Designing an antibody Fv against a fungal cyanovirin-N domain protein

The target was a cyanovirin-N domain-containing protein from the leotiomyceta fungi, possibly just one domain of it.

Target sequence: MHFQTLLPAAVLLLATTVQGAHITWKRHSTNTCNDSGGQWHQATPGQCNALSETDRAIEIYVDDRNCNFVAYANQGCTGAVQHKYHGRGCHDMRSNDWSLRMEC

Starting Fv: VH: EVQLVESGGGLVQPGGSLRLSCAASGFTIYNYYIHWVRQAPGKGLEWVASIYPLADDTSYADSVKGRFTISADTSKNTAYLQMNSLRAEDTAVYYCARQRLTDPTGTRASYYFDYWGQGTLVTVSS VL: DIQMTQSPSSLSASVGDRVTITCRASQSTDTKVAWYQQKPGKAPKLLIYSDSTLQSGVPSRFSGSRSGTDFTLTISSLQPEDFATYYCQQAGGRSTPWTFGQGTKVEIK

Backbone model:
């Protein structure tokens, strides 16, 4: 009785590392993301990300379909929710966004 | 544990070429900026190049643009610095260093090198 | 481009002394500064990031602060193992490149 061939998939699943959810993104000083934007960042759930008055758009390169990138009116992810961003590409920040938090 | 190990340094004549390697362990380079920083003998630190492999985002110091190429092979968890048209002023110890992309405090524009390799010496002389 | 000017270039102090190293940015900016320690023949080691946040495992005698374009590393009570060269580094902004100060060599009397 040979049952050795039925376990390779289970072994592969045990070897996979589950990375935490993240959003890979950058800030832009133009509303069309046609400036260089600087460095890419990774947002993780629950951590607040500051914006400045020169930030006009965000660009999302890697998204997490189970989460939103939520914009707040004040620093520290406080105040009114302004918008919820998701999806790859350039997002014109048309509201008064001062901080962002990935929320699942 | 996080480690970075540079290799590939040596003696080379002006105009020559050399390829440096930075083998990483304890983390996946795919999700980090990896930098090269050099230090000429008796001198300070000078940033050279960076790569973020996930987005293939590369940057270079003006002193090396057009001569040096940074790259990564994520299957080997290794970054590379291809150095061409070498000059005497390129003589230095070359370090690779890791930059985090997440800041536990959530502050903006907090970029720093939390782990460094031991360095590899490149000597460019006749 | 932003230049980081360290002062002093070197200093001598006794064990137990309070030591202060200053780095000045050539322009006003909102970028954060990091501080590194480098001992002879060794790679740099991160001490402080985000102007004042201590890296894990760094003794509490080290501290960092900011006032305008002036950034300060303080060693509250100098120890023999603190003999090293210290570098400030401007964090990269939208327009890399990264800039280090020239270094400050601390010698123990």
């Amino acid at each position: 009785m040979h049952f050795q061939t039925l376990l390779p998939a289970a072994v592969l699943l045990l070897a996979t590392t589950v990375q935490g959810a993240h959003i890979t993104w950058k800030r832009h000083s133009t509303n069309t993301c046609n400036d260089s934007g600087g460095q890419w960042h990774q947002a993780t759930p629950g951590q607040c990300n500051a914006l400045s008055e020169t930030d006009r758009a965000i660009e999302i390169y890697v998204d997490d379909r189970n989460c939103n990138f939520v914009a707040y009116a004040n620093q520290g992810c406080t105040g009114a929710v302004q918008h919820k961003y998701h999806g790859r590409g350039c997002h014109d920040m048309r509201s008064n966004d001062w901080s962002l938090r990935m929320e699942c | 544990e996080v480690q970075l190990v540079e290799s590939g340094g040596g003696l080379v004549q002006p105009g020559g070429s050399l390829r440096l390697s930075c083998a990483a362990s304890g983390f996946t380079i795919y999700n980090y900026y990896i930098h090269w920083v050099r230090q000429a003998p008796g001198k300070g630190l000078e940033w050279v190049a960076s790569i973020y492999p996930l987005a293939d985002d590369t940057s270079y110091a003006d002193s090396v643009k057009g001569r040096f190429t940074i790259s990564a092979d994520t299957s080997k968890n290794t970054a590379y610095l291809q150095m061409n048209s070498l000059r005497a002023e390129d003589t230095a110890v070359y370090y690779c260093a890791r930059q985090r992309l997440t800041d536990p405090t959530g502050t903006r524009a907090s970029y720093y090198f939390d782990y460094w390799g031991q360095g590899t010496l490149v000597t460019v002389s006749s | 481009d932003i230049q980081m000017t360290q002062s002093p270039s070197s200093l001598s102090a006794s064990v137990g002394d309070r030591v202060t190293i200053t780095c000045r940015a050539s322009q006003s900016t909102d970028t954060k500064v990091a501080w590194y320690q480098q001992k002879p023949g060794k790679a740099p080691k991160l001490l402080i990031y985000s102007d004042s946040t201590l890296q894990s495992g760094v003794p509490s005698r080290f501290s960092g602060s900011r006032s305008g374009t002036d950034f300060t590393l303080t060693i509250s009570s100098l120890q023999p193992e603190d003999f090293a060269t210290y570098y400030c580094q401007q964090a990269g902004g939208r327009s890399t490149p990264w800039t280090f100060g020239q270094g400050t060599k601390v010698e123990i009397k």

The site centered on target Q39, W40, H41 and Q42, with T24, Y61 and V62 beside CDR-H2, and R27 and D55 near the third CDRs. Numbering runs sequentially along each chain, without an antibody scheme. Residues marked VH or VL, and all mutated positions, are the binder's; the rest are the target's.

Every structure and binding outcome here came from computation, and none was measured. Each variant was built on the best design so far, the parent sequence, and compared with it.

1. We began with Y to L at VH position 33, Q to L at VH position 99 and R to L at VL position 94. The tyrosine had rested on Q39 and hydrogen-bonded to the W40 backbone, the glutamine had bonded to Q39, and the arginine had formed a salt bridge with D55. Predicted affinity was far lower than the parent's, and no reliable complex emerged. Leucine can make none of those polar bonds, though the losses could not be weighed separately.

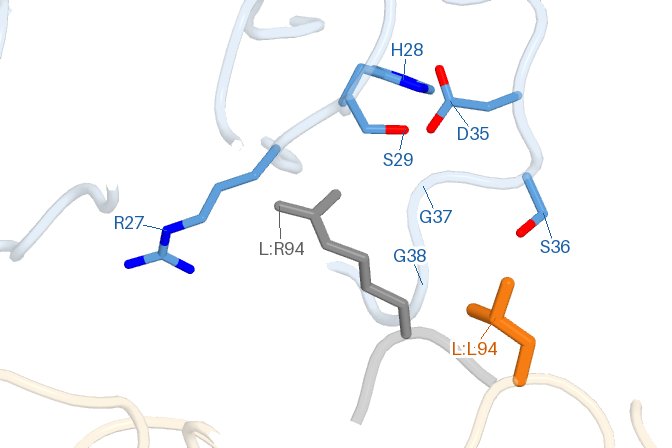
R to L at VL position 94, overlaid on the parent's pose near target R27, S29 and S36, with the old side chain gray, the new one orange and target residues blue. Dashes in these pictures mark polar contacts in a single prediction; the text follows the consensus of the predictions, so the two can differ.

2. Next came D to Y at VH position 57, which lay against W40, and G to S at VH position 106, which grazed Q47 through A50. The pair greatly weakened predicted binding and left the Fv's placement uncertain. Tyrosine may have crowded W40, or the loop may have needed glycine's flexibility.

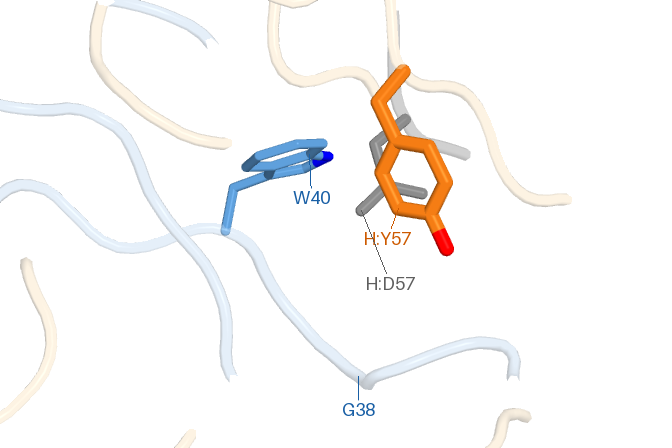
D to Y at VH position 57, beside target G38 and W40.

3. This variant combined Y to N at VH position 52, Q to Y at VH position 99 and G to N at VL position 93. VH Y52 had covered T24 and W40 and bonded to Q42, VH Q99 had bonded to Q39, and the glycine had no regular partner. Relative to the parent sequence, it was predicted to be a much poorer binder, with no dependable docking. Losing the ring against W40 was one plausible cause.

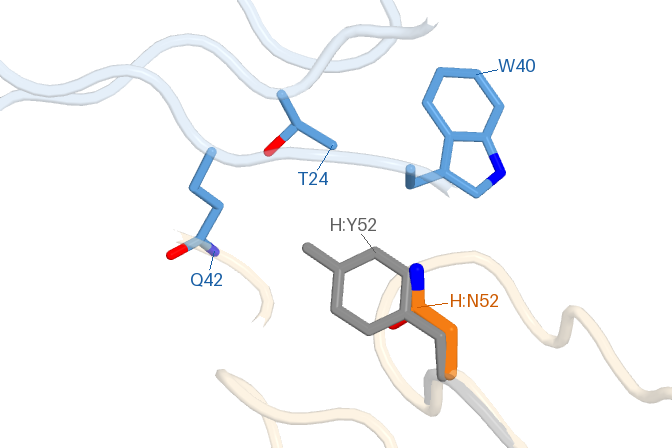
Y to N at VH position 52, overlaid on the parent's pose with target T24, W40 and Q42.

4. Two VH mutations followed: G to Y at position 106, which skimmed Q47 through A50, and Y to Q at position 111, which lay against Q39 and H41 and bonded to H41. The Fv was expected to bind far less tightly, and its position was unresolved. Either new bulk in the loop or the missing aromatic contact could have been responsible.

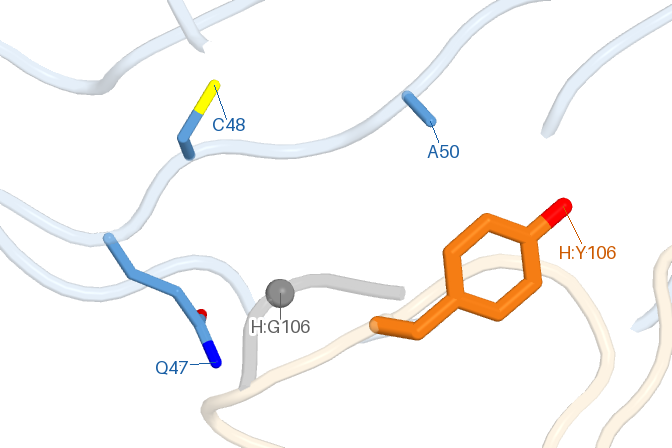
G to Y at VH position 106, near target Q47, C48 and A50.

5. In CDR-H2, we had Y to F at position 52 and L to E at position 54. The tyrosine had contacted T24, W40 and Q42, and the leucine T24, Y61 and V62. The effect on predicted binding was favorable, and this became the parent sequence. VH F52 kept the ring against T24 and W40 but gave up the bond to Q42. VH E54 hydrogen-bonded to H22, T24 and Q42 while still touching V62. A carboxylate probably suited this cluster of hydrogen-bond donors, although neither mutation was tested alone.

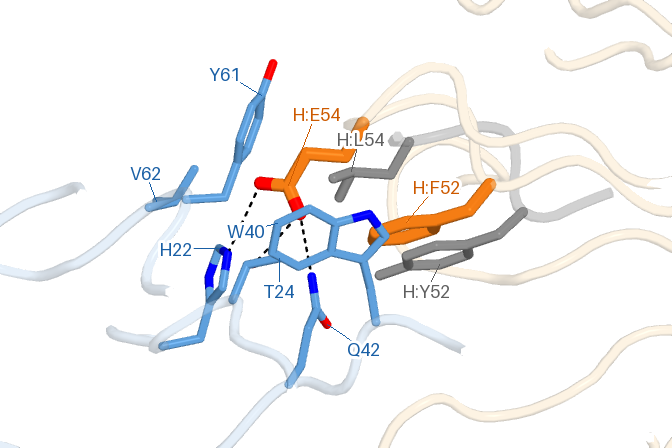
L to E at VH position 54 and Y to F at VH position 52, among target H22, T24, W40 and Q42.

6. In VL, the mutations were G to Y at position 92, which had no lasting contact, and W to Q at position 98, which rested on Q39. Modelled binding was reduced. The tyrosine only brushed Q39, the glutamine lost touch with the target, and VH L101 and VH R108 came away from W40 and A50, respectively. The broad tryptophan ring may have supported both Q39 and the neighboring CDR-H3.

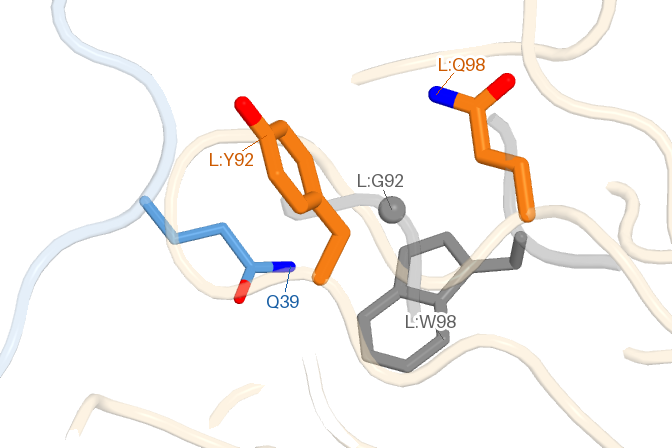
W to Q at VL position 98 and G to Y at VL position 92, with target Q39.

7. This variant paired T to Q at VH position 102, which touched Q42, with R to H at VL position 94, the salt-bridge partner of D55. Predicted affinity was similar, so the parent stayed. The glutamine added a hydrogen bond to Q42. The histidine lay along R27, H28 and S29 and bonded to D55, with backbone bonds to S36 and G38. These gains may simply have offset the lost salt bridge.

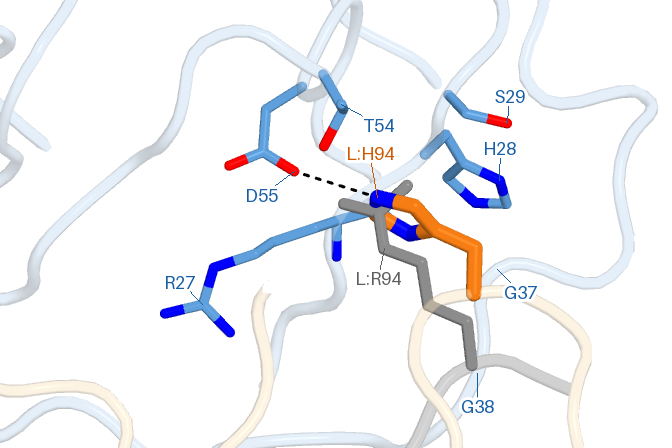
R to H at VL position 94, near target R27, H28, S29 and D55.

8. A single mutation, T to R at VH position 102, replaced the threonine against Q42. It sharply weakened predicted binding, and no trustworthy arrangement was found. The long, charged side chain perhaps could not be accommodated in this version of the loop.

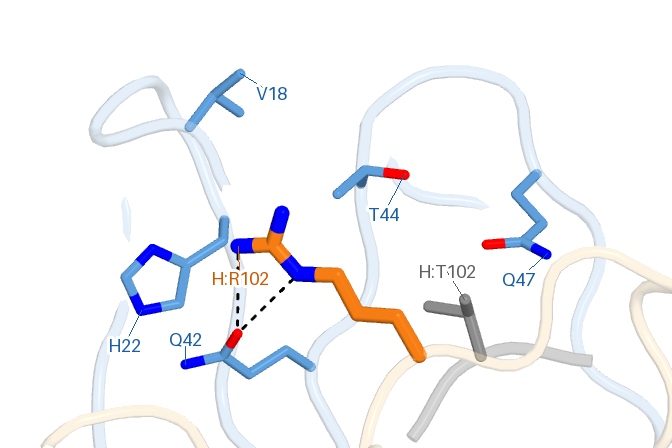
T to R at VH position 102, near target H22, Q42, T44 and Q47.

9. Still in CDR-H3 came R to N at position 100, which had no consistent contact, and P to V at position 104, which grazed Q47. Together they made a better predicted binder and were carried forward. The Fv shifted: VH V104 settled against H41 and N49 and bonded backbone to backbone with A50. VH T102 reached H41 and VH F52 reached Q42, while VH L101 left W40, H41 and Q42. Unlike proline, valine has a backbone NH and lets the loop relax, which may have helped. The asparagine stayed clear of the target, but could have contributed indirectly.

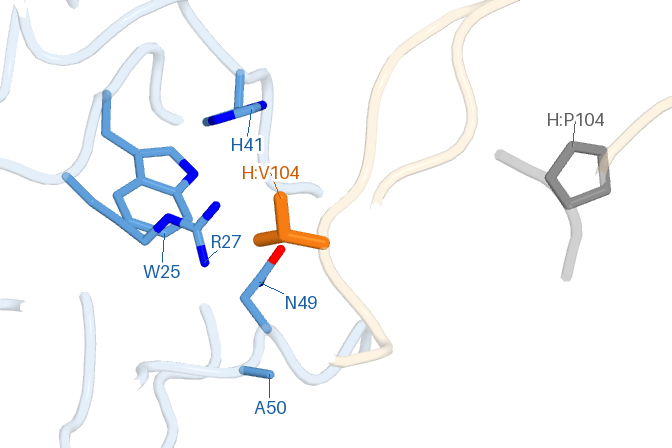
P to V at VH position 104, with the old binder overlaid on the new pose near target H41, N49 and A50.

10. We then had A to L at VH position 109, where alanine made no steady contact. The Fv was expected to bind more tightly and became the parent sequence. Leucine lightly touched R27 and H41, while VH T107 gained contact with S52 and VL R94 with R27. The larger hydrophobic group probably filled spare room and steadied the loop.

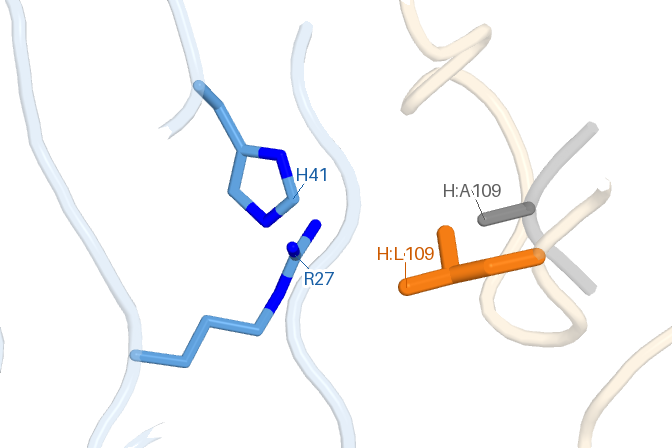
A to L at VH position 109, beside target R27 and H41.

11. T to R at VH position 102 returned on this parent, where the threonine touched H41. Its effect on predicted binding was detrimental. Arginine kept that contact but sat close to R27, and VH V104 lost H41. In this orientation, repulsion between the two positive charges probably added to a poor fit.

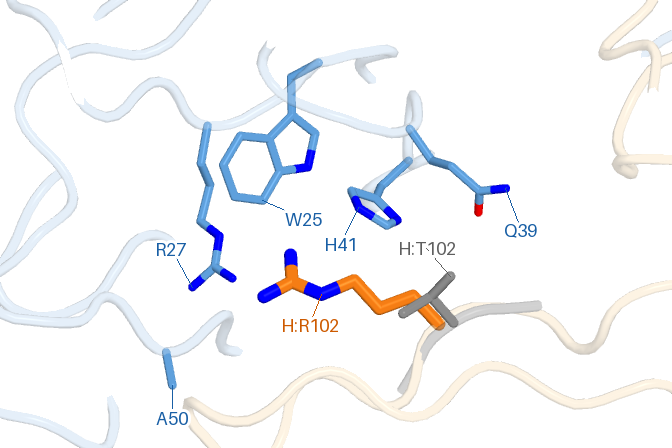
T to R at VH position 102, near target W25, R27 and H41.

12. Three VH mutations came together: I to V at position 29, Q to T at position 99 and T to R at position 102. The isoleucine had no regular partner, the glutamine bonded to Q39, and the threonine touched H41. Predicted binding was essentially unaltered, and the parent stayed. Neither VH V29 nor VH T99 engaged the target, but VH R102 lay against H22, Q42 and T44 and bonded to Q42. The VH L101 backbone bonded to H41 and Q42, while VH V104 lost N49 and A50. The loop seemed to have traded one grip for another.

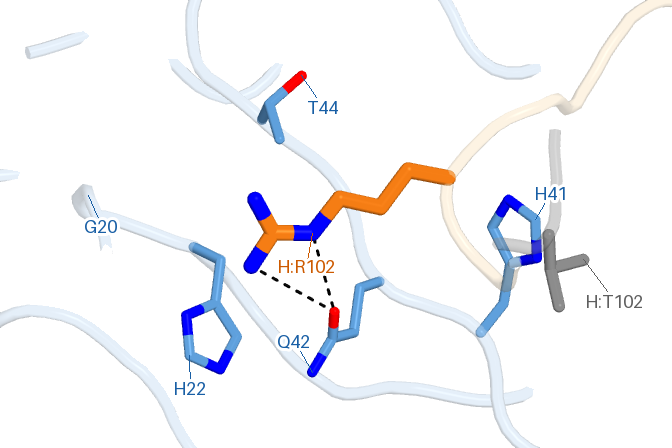
T to R at VH position 102, with the old binder overlaid on the new pose near target H22, Q42 and T44.

13. This VH variant carried N to S at position 31, Y to L at position 33 and A to P at position 55. The original residues had touched Q19 and Q42, Q39 and W40, and W40 and Y61, respectively. Predicted affinity was much lower, with no credible complex. Both variants lacking VH Y33 had fared badly, suggesting that its ring and hydroxyl mattered, but each had other mutations, and here proline may have distorted CDR-H2.

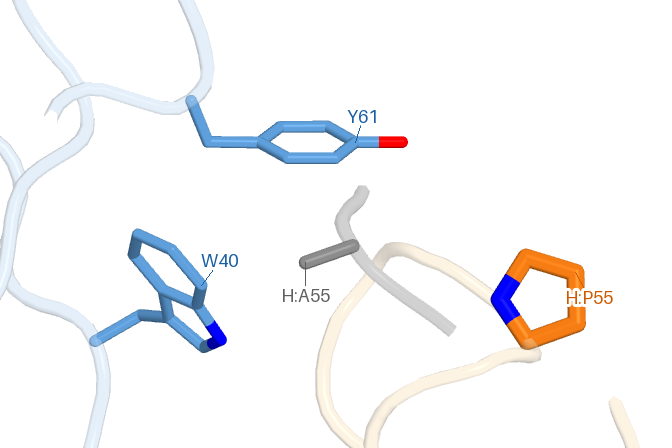
A to P at VH position 55, overlaid on the parent's pose with target W40 and Y61.

14. S to Y at VL position 95 replaced a serine that skimmed S36. It left predicted binding about unchanged and was not kept. Tyrosine only brushed S29, D35 and S36, and VL R94 lost R27. The ring apparently found nowhere snug to sit at this polar edge.

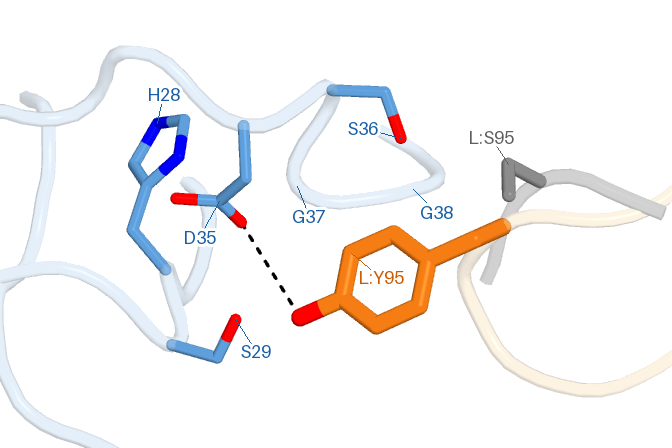
S to Y at VL position 95, near target S29, D35 and S36.

15. K to G at VL position 32 removed a CDR-L1 side chain with no persistent target contact. Relative to the parent sequence, this made a poorer predicted binder. Glycine made no contact either, and VH T107 left S52. The contacts did not really explain the result, which was presumably indirect.

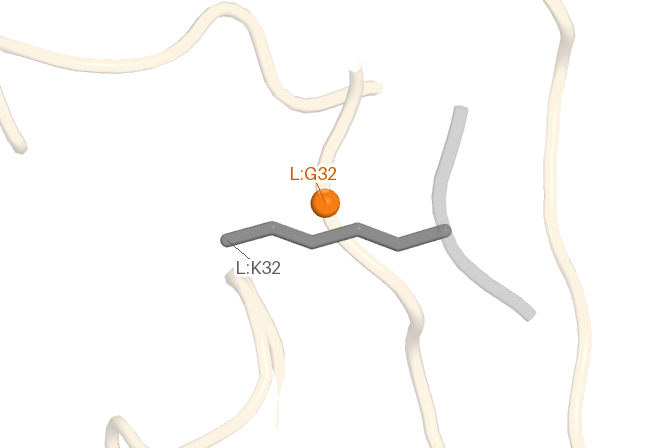
K to G at VL position 32, with no target residue close enough to be drawn.

16. Here T to R at VH position 102, which touched H41, accompanied K to G at VL position 32, which stood clear of the target. The Fv was expected to bind far less tightly. Arginine lay against Q42, T44 and Q47 without a hydrogen bond. VH V104 lost H41 and N49, and VH F52 lost Q42. Gains at W40, R27 and H41 by VH Y33, L109 and Y111 apparently did not compensate.

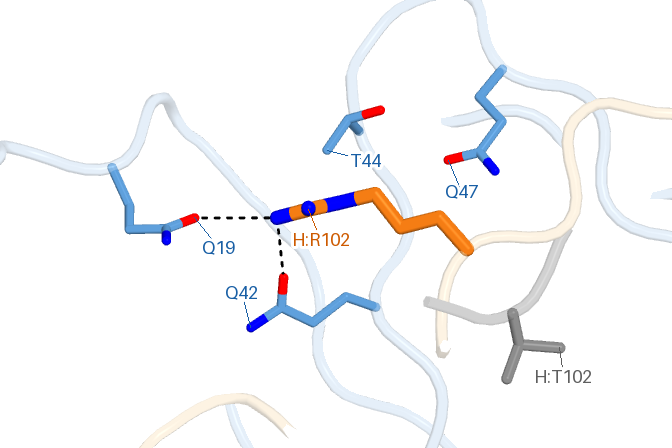
T to R at VH position 102, with the old binder overlaid on the new pose near target Q42, T44 and Q47.

17. Two VH mutations were next: A to G at position 55, which nestled against W40 and Y61, and T to N at position 107, which touched S52. Their predicted effect was strongly detrimental. Glycine barely reached the two rings, and asparagine lost S52. Each mutation removed a methyl group, and the lost packing probably mattered, though their shares were unknown.

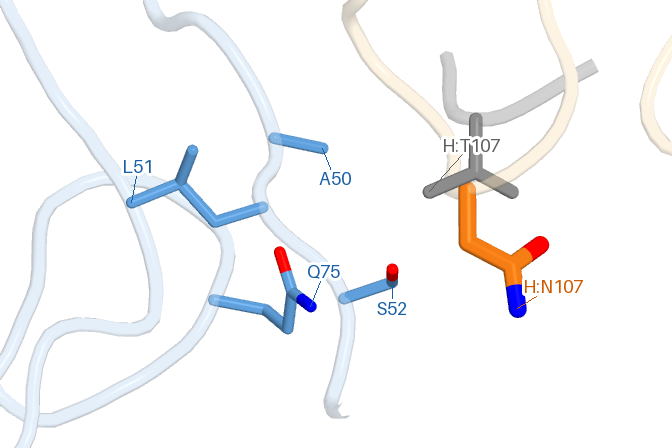
T to N at VH position 107, near target A50, L51, S52 and Q75.

18. This variant combined Q to T at VH position 99, T to R at VH position 102 and K to G at VL position 32. The glutamine had bonded to Q39, the threonine had touched H41, and the lysine had no steady partner. Predicted binding was greatly enhanced, and all three were kept. The Fv shifted, with VH R102 bonding to Q42 and resting on T44, the VH L101 backbone bonding to H41 and Q42, and VH Y33 lying against W40. VH V104 gave up H41 and A50, and VH T107 gave up S52.
Only VH T99 separated this from variant 16, so it was decisive in this background despite making no steady target contact. Both variants with VH T99 gained the VH L101 backbone bonds, suggesting that the shorter side chain let CDR-H3 reseat and accommodate arginine. The role of VL G32 remained unexplained.

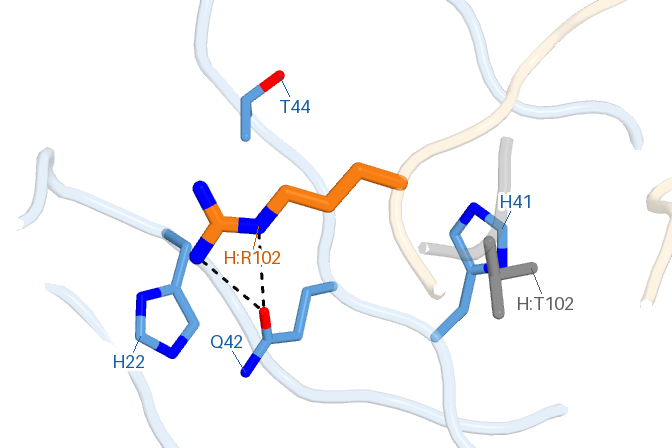
T to R at VH position 102, with the old binder overlaid on the new pose near target H22, H41, Q42 and T44.

Variant 18 was the best design overall, with a confidently modelled interface and far better predicted binding than the start.

Final Fv: VH: EVQLVESGGGLVQPGGSLRLSCAASGFTIYNYYIHWVRQAPGKGLEWVASIFPEADDTSYADSVKGRFTISADTSKNTAYLQMNSLRAEDTAVYYCARTNLRDVTGTRLSYYFDYWGQGTLVTVSS VL: DIQMTQSPSSLSASVGDRVTITCRASQSTDTGVAWYQQKPGKAPKLLIYSDSTLQSGVPSRFSGSRSGTDFTLTISSLQPEDFATYYCQQAGGRSTPWTFGQGTKVEIK

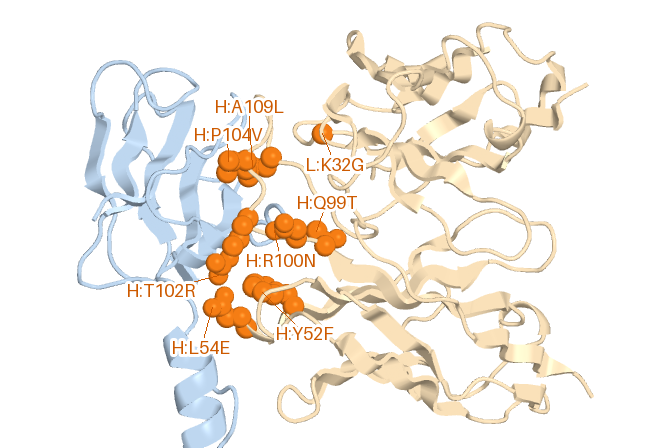
The whole final complex, with the target pale blue, the binder pale orange and side chains that differ from the start as orange spheres.

So what did this target want? The predictions favored aromatic rings around Q39 through Q42, supplied by VH Y33, F52 and Y111 and VL W98, with the two tyrosines also making hydrogen bonds. They favored an acidic VH E54 facing H22, T24 and Q42, a polar VH N31 toward Q19 and Q42, and a small VH A55 against W40 and Y61. Medium hydrophobic groups suited CDR-H3, with VH V104 along Q47 through N49 and VH L109 against W25, R27 and H41. R27 also formed a salt bridge with VL D30. Several of these preferences rested on grouped mutations or modelled contacts alone.

The predictions disfavored variants that removed those rings, replaced VH A55 or G106, or put a positive charge beside R27 from CDR-H3. Above all, they favored treating that loop as a unit: VH R102 paid off only alongside VH T99 and VL G32, with the loop's backbone bonded to H41 and Q42.